Researcher: The target is an insertion element IS402-like domain-containing protein from Actinomycetes.

Target sequence: MEVLARRLVPDEMWEVARALMPGRRPRRQGGGRAAADARTVMTAVVYVITSGCAWQNLPPAFGVTVPTAHRWFTRWTEANLWQNLCESTAHDPALAEWTRAIRDAAACRVYD

Starting minibinder: EEFAEELKEKFEEILAKSPGFSSDEEDEIVDYMFDNLRSFMAFIKKMGKSSSSPVLREIFQEVLIHLFEEFLNA

The predicted pose of the binder on its target:
Amino acid sequence: MEVLARRLVPDEMWEVARALMPGRRPRRQGGGRAAADARTVMTAVVYVITSGCAWQNLPPAFGVTVPTAHRWFTRWTEANLWQNLCESTAHDPALAEWTRAIRDAAACRVYD
Amino acid sequence: EEFAEELKEKFEEILAKSPGFSSDEEDEIVDYMFDNLRSFMAFIKKMGKSSSSPVLREIFQEVLIHLFEEFLNA
């Protein structure tokens, strides 16, 4: 699973993406409702949007529920995350190629 | 078209090398993988000849093959 996650969301891409997201931890320590790991959620979202699969077919192996993945995709798309990611990775041509592909895929999926 | 056929051949090769599963388990996994491939091909066709298609195909193939192998080893 870690190999898949690193193919879909490389470490360098995640560092940029994390800085673009407002990170919110639940105020309660160790108790209450656990928040889904944002990197794990991003990995699941990137798979669905770049693979073309239906959201309900998100592989369970990613460890993210369908409603969670779809909700975060919507939030990130509304916040223009994908475009900001492209702009922030433009210095690395290989990474920029992938982040552009993700942006284009997200735009294709917004009408789903 | 060549991409889809090549990926199908890779699935069949992996199945041939992965004994020990019942035919029911193999059929279920194969159906799942072919459904993913079908969805991807429809998606790529929808995107047309964008410059993103080659990298999408490359990453999809790598990820789907690895995901398939993980299912077989689970």
């Amino acid at each position: 699973m870690e190999v898949l996650a690193r193919r879909l969301v490389p470490d360098e891409m995640w560092e940029v993406a994390r800085a673009l997201m407002p990170g919110r931890r639940p105020r309660r320590q160790g108790g209450g409702r656990a928040a889904a790991d944002a990197r794990t959620v991003m990995t699941a979202v990137v798979y669905v949007i770049t693979s073309g699969c239906a959201w309900q077919n998100l592989p369970p192996a990613f460890g993210v529920t369908v409603p969670t993945a779809h909700r975060w995709f919507t939030r990130w798309t509304e916040a223009n995350l994908w475009q900001n990611l492209c702009e922030s990775t433009a210095h690395d041509p290989a990474l920029a190629e992938w982040t552009r592909a993700i942006r284009d895929a997200a735009a294709c999926r917004v009408y789903d | 078209e060549e991409f889809a056929e090549e990926l199908k051949e890779k699935f069949e090769e992996i199945l041939a090398k992965s004994p020990g599963f019942s035919s029911d388990e193999e059929d279920e996994i194969v159906d799942y993988m072919f459904d993913n491939l079908r969805s991807f091909m429809a998606f790529i066709k929808k995107m047309g000849k964008s410059s993103s298609s080659p990298v999408l195909r490359e990453i999809f193939q790598e990820v789907l093959i690895h995901l398939f192998e993980e299912f077989l080893n689970a």

Modeller: All structures and binding effects here are computed estimates that experiments would have to confirm.

Researcher: The first candidate makes the binder replacements M33->F, N36->H and V55->I. In helix 2, M33 has no steady target contact and N36 hydrogen-bonds to target Y47. In helix 3, V55 lies against target E97 and W98. What happens?

Modeller: It is a better predicted binder and becomes the parent sequence. H36 keeps the hydrogen bond, adds one to the backbone of target N57, and rests against target Y47, C53, N57 and P59. I55 keeps valine's partners, and F33 makes no steady contact. The polar ring's broader fit may explain the gain, though no replacement is isolated.

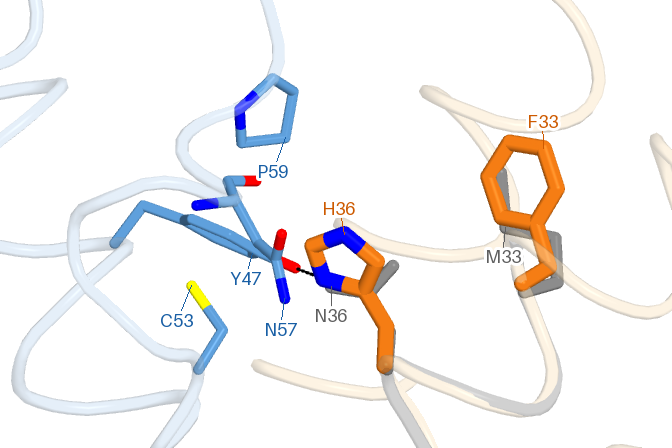
N36->H and M33->F with target Y47, C53, N57 and P59; old side chains are gray, new ones orange and target residues blue. In every panel, a dashed line is a polar contact in that particular model; a bond that most other predictions lack is treated as absent in the text.

Researcher: What about A4->E and E70->I? Binder A4, in helix 1, has no lasting contact, while E70, in helix 3, hydrogen-bonds to the backbone of target M1.

Modeller: The pair is superior by the score and is carried forward. I70 trades that bond for nonpolar contact with target M1 and L4, which plausibly suits these greasy residues. Binder E4 stays off the interface.

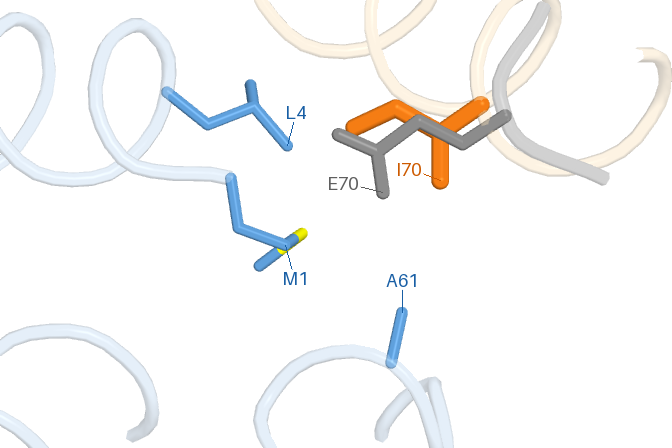
E70->I with target M1, L4 and A61.

Researcher: Next come S50->H and I55->Y. The binder's loop residue S50 grazes target D104, and I55 sits on target E97 and W98.

Modeller: These are predicted to weaken binding greatly. H50 has no steady partner. Y55 keeps both neighbours, but binder M47 loses target C108, binder S52 loses target A101, and binder E58 loses its salt bridge to target R7. The bulky ring may displace the helix.

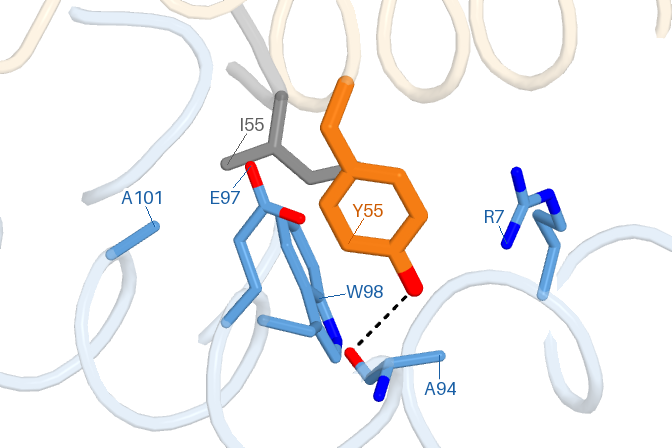
I55->Y with target R7, A94, E97, W98 and A101.

Researcher: And S39->N with H66->I? Binder S39 brushes target S51, G52 and C53, while H66 leans on target V3 and L4.

Modeller: The score is essentially unchanged, so the parent sequence stays. Both new side chains keep the same partners, suggesting some freedom at these sites.

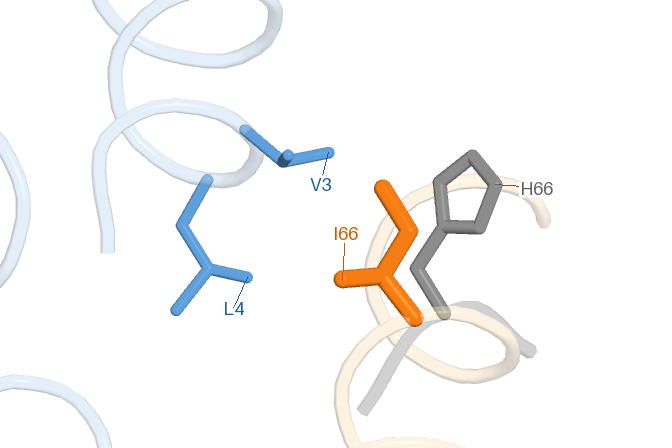
H66->I with target V3 and L4.

Researcher: Suppose S50->H and H66->I, with those same starting contacts, join L64->W. Binder L64, in helix 3, only skims target Y47.

Modeller: Predicted binding is about level, and nothing is kept. W64 hydrogen-bonds to target Y47, but I66 touches only target L4, and binder F40 loses its backbone bond to target S51. H50, again without a partner, seems tolerated, which points to Y55 as the earlier problem.

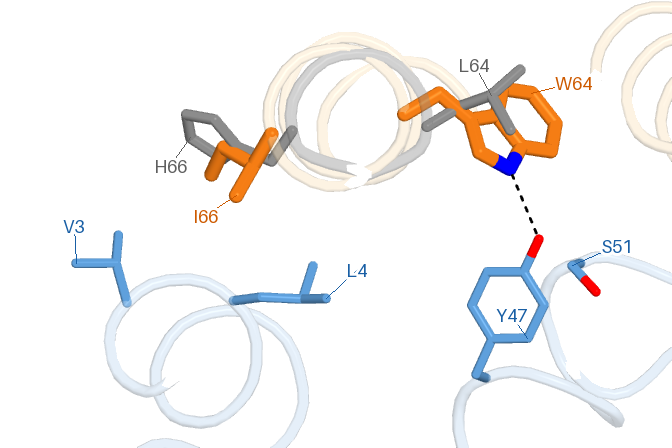
H66->I and L64->W with target V3, L4, Y47 and S51.

Researcher: How do E62->K, L64->V and L67->M fare in helix 3? Binder E62 forms a salt bridge with target R7, L64 skims target Y47, and L67 nestles among target L4, Y47, P59 and F62.

Modeller: This candidate is far inferior by the score, with no reliable docked arrangement. Lysine would put a positive charge beside the target's arginine, a likely cost, although the other replacements may contribute.

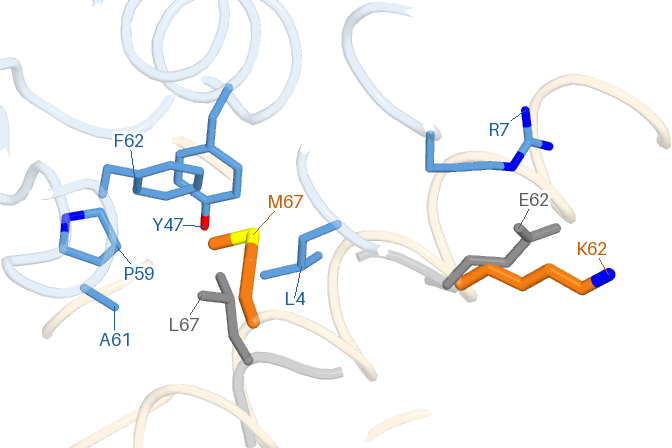
L67->M and E62->K, overlaid on the parent's pose, with target L4, R7, Y47, P59, A61 and F62.

Researcher: Consider F40->L and M47->A in helix 2. Binder F40 lies on target S51, their backbones hydrogen-bonded, and M47 contacts target D104 and C108.

Modeller: That makes a much poorer predicted binder, whose placement is uncertain. Both side chains shrink, so the helix probably loses nonpolar support at both sites.

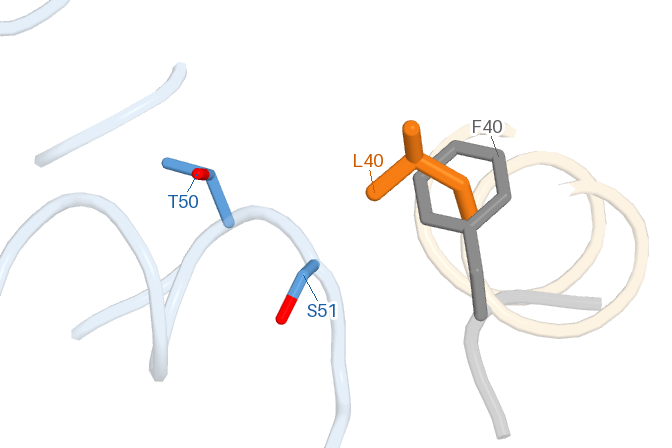
F40->L with target T50 and S51.

Researcher: What if F40, on target S51, instead undergoes F40->M, together with S52->M? Binder S52, in helix 3, touches target A101 and hydrogen-bonds to target D104.

Modeller: Predicted binding weakens sharply. M40 still meets target S51 but lacks the backbone bond, and M52 has no steady contact. Methionine cannot supply serine's hydroxyl bond to the aspartate, which may account for part of the loss.

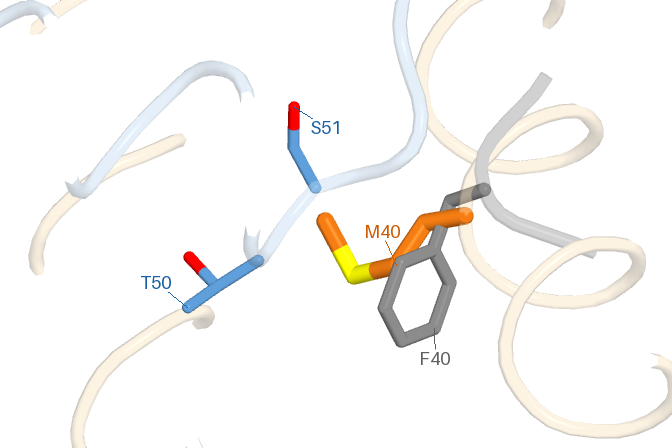
F40->M with target T50 and S51.

Researcher: Now take L56->N and V63->Y in helix 3. Binder L56 rests on target T50 and A101, and V63 on target L4, L8 and Y47.

Modeller: By the score, this is greatly inferior. N56 loses its steady contacts, Y63 meets target L4, R7 and L8, and the salt bridge from binder E58 to target R7 disappears. Asparagine probably suits the leucine's site poorly, and tyrosine may crowd its own.

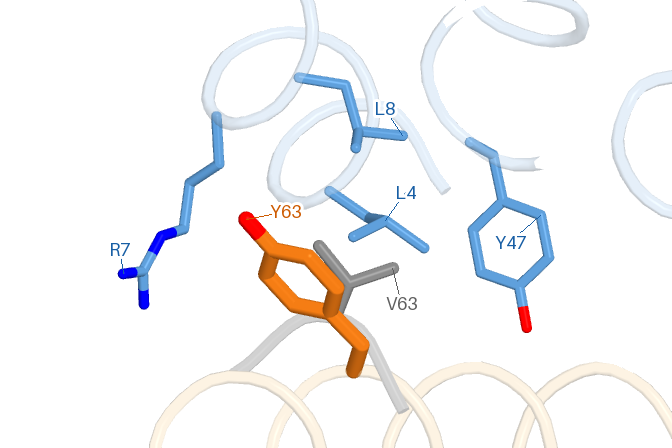
V63->Y with target L4, R7, L8 and Y47.

Researcher: What do I55->T and I70->M do? Binder I55 covers target E97 and W98, and I70 touches target M1 and L4.

Modeller: They give a poorer predicted binder. T55 hydrogen-bonds to target E97 but leaves W98, while M70 keeps isoleucine's partners. The new bond apparently does not repay the lost nonpolar contact with the tryptophan.

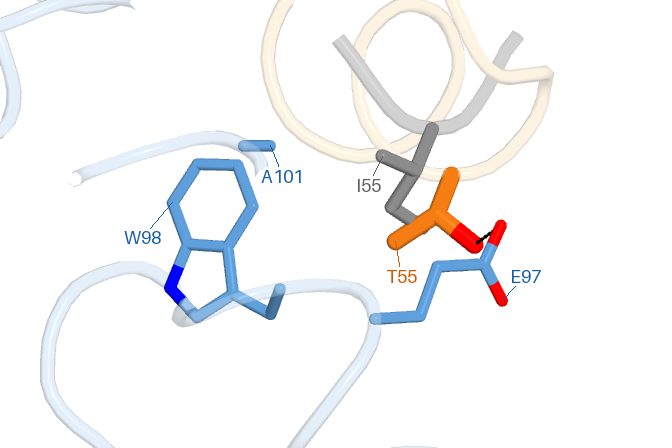
I55->T with target E97, W98 and A101.

Researcher: Then there are I59->V and F68->V in helix 3. Binder I59 contacts target R7 and W98, and F68 has no regular partner.

Modeller: This pair is predicted to strengthen binding and enters the parent sequence. V59 keeps the same neighbours and V68 gains none, so the contacts do not explain the improvement.

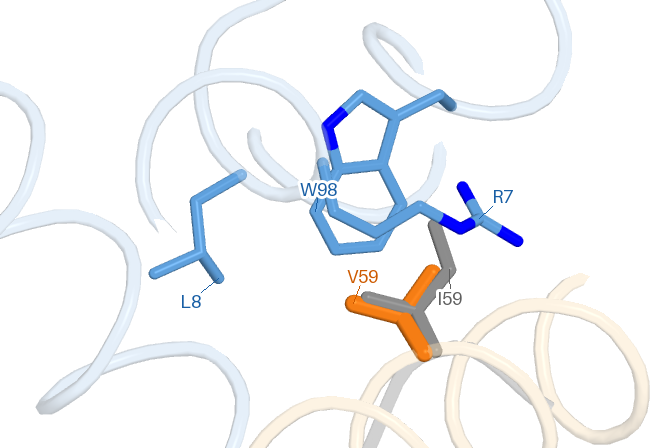
I59->V with target R7, L8 and W98.

Researcher: How about F43->K, F60->W and E62->D? Binder F43, in helix 2, fits against target T50, G52, A105 and C108. Binder F60 touches target S51, and E62 pairs with target R7.

Modeller: The result is far inferior by the score and cannot be placed with confidence. Lysine brings charge to a largely nonpolar site, tryptophan adds bulk, and aspartate shortens the reach to arginine. Any of these could be responsible.

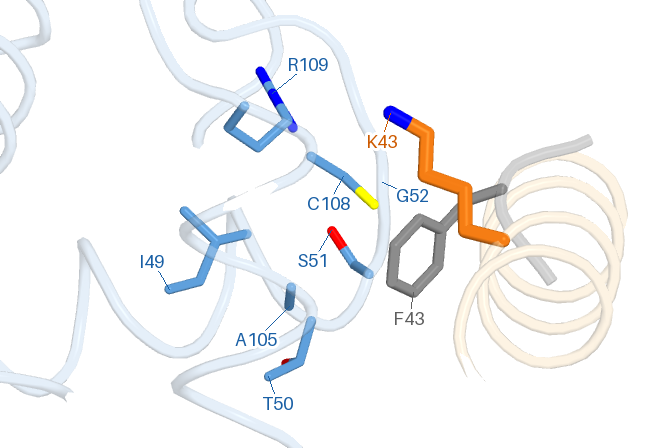
F43->K with target I49, T50, S51, G52, A105, C108 and R109.

Researcher: And H36->F with E62->N? Binder H36 hydrogen-bonds to target Y47 and the N57 backbone, also touching C53 and P59. Binder E62 has its salt bridge to target R7.

Modeller: It is a far poorer predicted binder, with no dependable pose. Phenylalanine cannot make histidine's hydrogen bonds and asparagine has no charge, so both polar anchors are probably compromised.

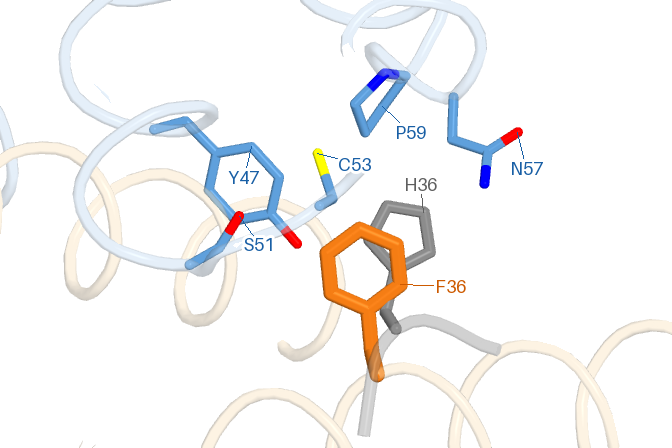
H36->F, overlaid on the parent's pose, with target Y47, S51, C53, N57 and P59.

Researcher: Another candidate combines S39->A, F43->L, M47->L and E69->Q. Binder S39 touches target C53; F43 meets target T50, G52, A105 and C108; M47 meets target D104 and C108; and E69 has no steady contact.

Modeller: The score hardly moves, and the parent sequence stands. Each new residue keeps its predecessor's contacts, and Q69 still has none. Leucine seems to provide enough nonpolar bulk at binder positions 43 and 47.

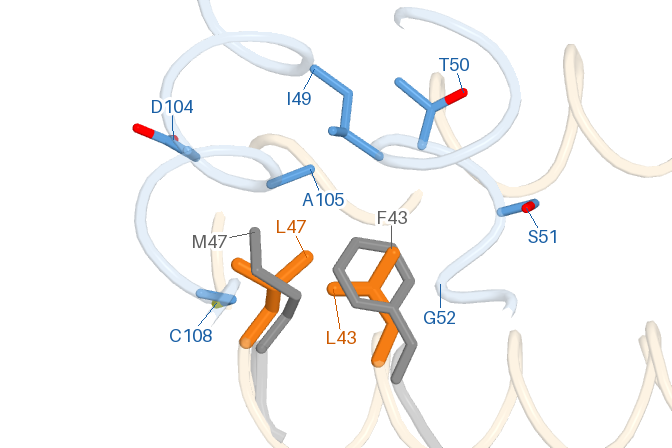
F43->L and M47->L with target I49, T50, S51, G52, D104, A105 and C108.

Researcher: What of P19->D, V63->S, I70->M and L72->I? Binder V63 contacts target L4, L8 and Y47, and I70 now touches just target M1. Neither binder P19, in a loop, nor L72 has a steady partner.

Modeller: Together they are superior by the score and form the new parent sequence. S63 retains only target Y47, M70 stays on target M1, and D19 and I72 remain off the interface. Binder H66 gains contact with target V3, while H36 loses its bond to target N57. These contacts offer no clear explanation, and the credit cannot be divided.

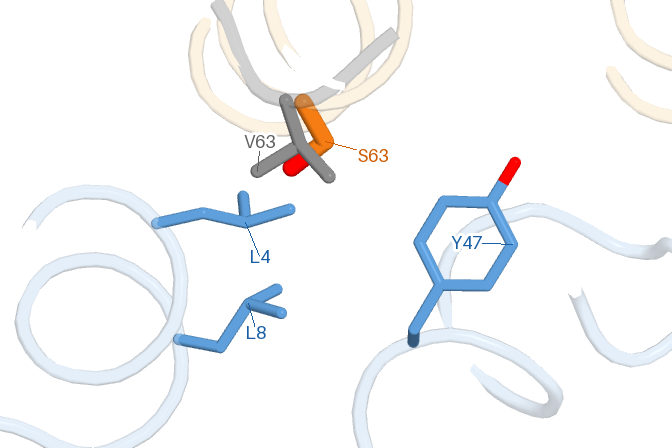
V63->S with target L4, L8 and Y47.

Researcher: Take S39->Y, F40->Y, M47->F and I55->F. Binder S39 touches target C53, F40 holds target S51, M47 meets target D104 and C108, and I55 covers target E97 and W98.

Modeller: The set is predicted to weaken binding severely, and no convincing pose emerges. Every side chain grows, so crowding is plausible, consistent with the earlier tyrosine at binder position 55.

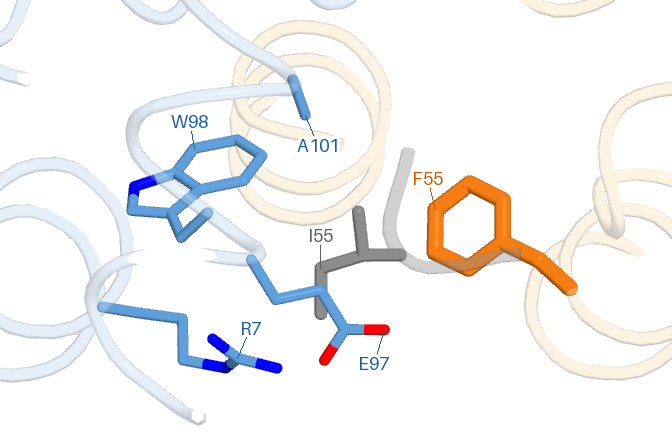
I55->F, overlaid on the parent's pose, with target R7, E97, W98 and A101.

Researcher: What follows from H36->Y, L56->M, V59->I and E62->K? Binder H36 bonds to target Y47 and touches C53 and P59. Binder L56 sits on target T50 and A101, V59 on target W98, and E62 pairs with target R7.

Modeller: A much poorer predicted binder follows, without a trustworthy placement. Charge reversal beside the arginine is again suspect, and tyrosine may be too large for histidine's site. Isoleucine at binder position 59 was accommodated earlier.

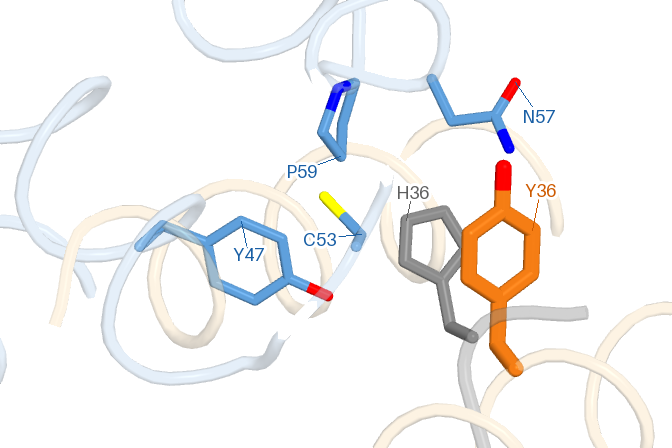
H36->Y, overlaid on the parent's pose, with target Y47, C53, N57 and P59.

Researcher: And Y32->W, S39->D and L56->T? Binder Y32 grazes target P59, S39 touches target C53, and L56 rests on target T50 and A101.

Modeller: That candidate is inferior by the score. W32 still grazes target P59, D39 only brushes the target around C53, and T56 just reaches target T50, W98 and A101. Binder S52 loses target A101 and D104, and binder K46 loses its salt bridge to target D112. Threonine may underfill the leucine's space.

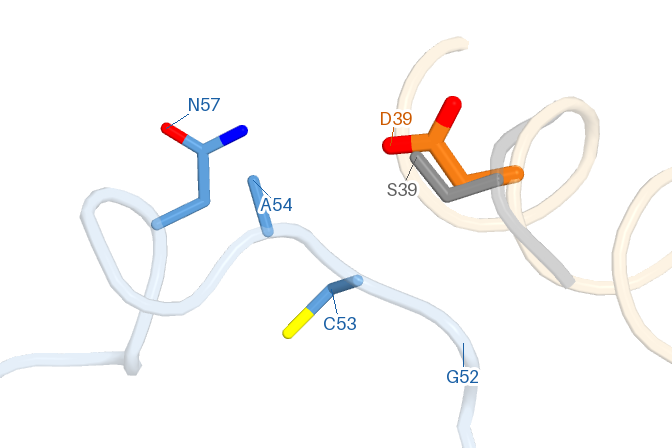
S39->D with target G52, C53, A54 and N57.

Researcher: What about L56->F and F60->I? Binder L56 lies on target T50 and A101, and F60 on target S51.

Modeller: They are predicted to weaken binding substantially. F56 keeps leucine's partners and I60 touches target T50 and S51, yet binder S52 and K46 lose the same interactions as in the previous candidate. Moving the ring probably shifts how the helices sit.

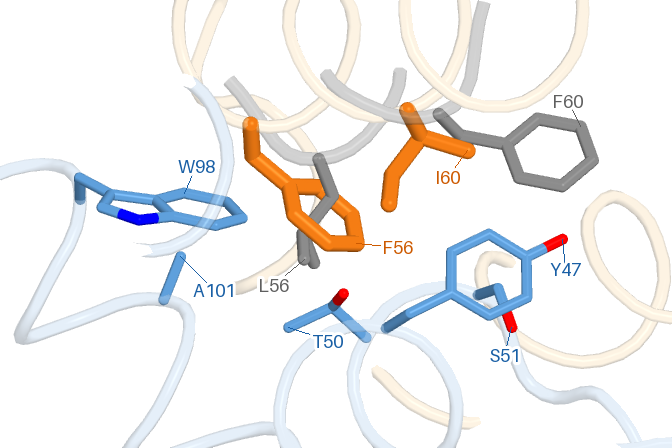
L56->F and F60->I with target Y47, T50, S51, W98 and A101.

Researcher: Which design is best overall?

Modeller: The current parent sequence is far superior to the start by the score, with a confidently predicted interface. It carries A4->E, P19->D, M33->F, N36->H, V55->I, I59->V, V63->S, F68->V, E70->M (by way of isoleucine) and L72->I.

Final sequence: EEFEEELKEKFEEILAKSDGFSSDEEDEIVDYFFDHLRSFMAFIKKMGKSSSSPILREVFQESLIHLVEMFINA

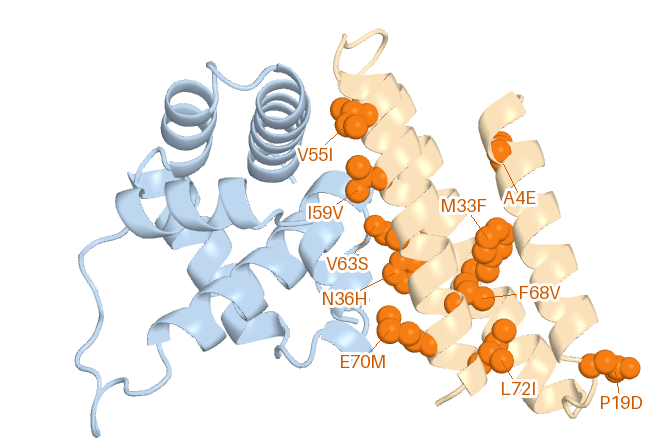
The whole final complex, with the target pale blue, the binder pale orange and side chains that differ from the start as orange spheres.

Researcher: What does this target want from a binder?

Modeller: The predictions favor an interface built from helices 2 and 3, though grouped replacements make each preference an inference. Its nonpolar core uses binder F40 and F60 on target S51, phenylalanine or leucine at 43 and methionine or leucine at 47 near target C108, L56 on target T50 and A101, and I55 and V59 on target W98. Binder L67 and M70 cover the patch around target L4 and M1.

Favored polar anchors are binder H36 to target Y47, S52 to target D104, K46 to target D112, and E58 and E62 to target R7. Every candidate that changes binder E62 loses a reliable pose.

Binder positions 39 and 63 do well with small residues. The predictions argue against large rings at 39, 55, 56 or 63, bigger rings than histidine at 36, polar residues at 55 or 56, lysine at 43 and alanine at 47.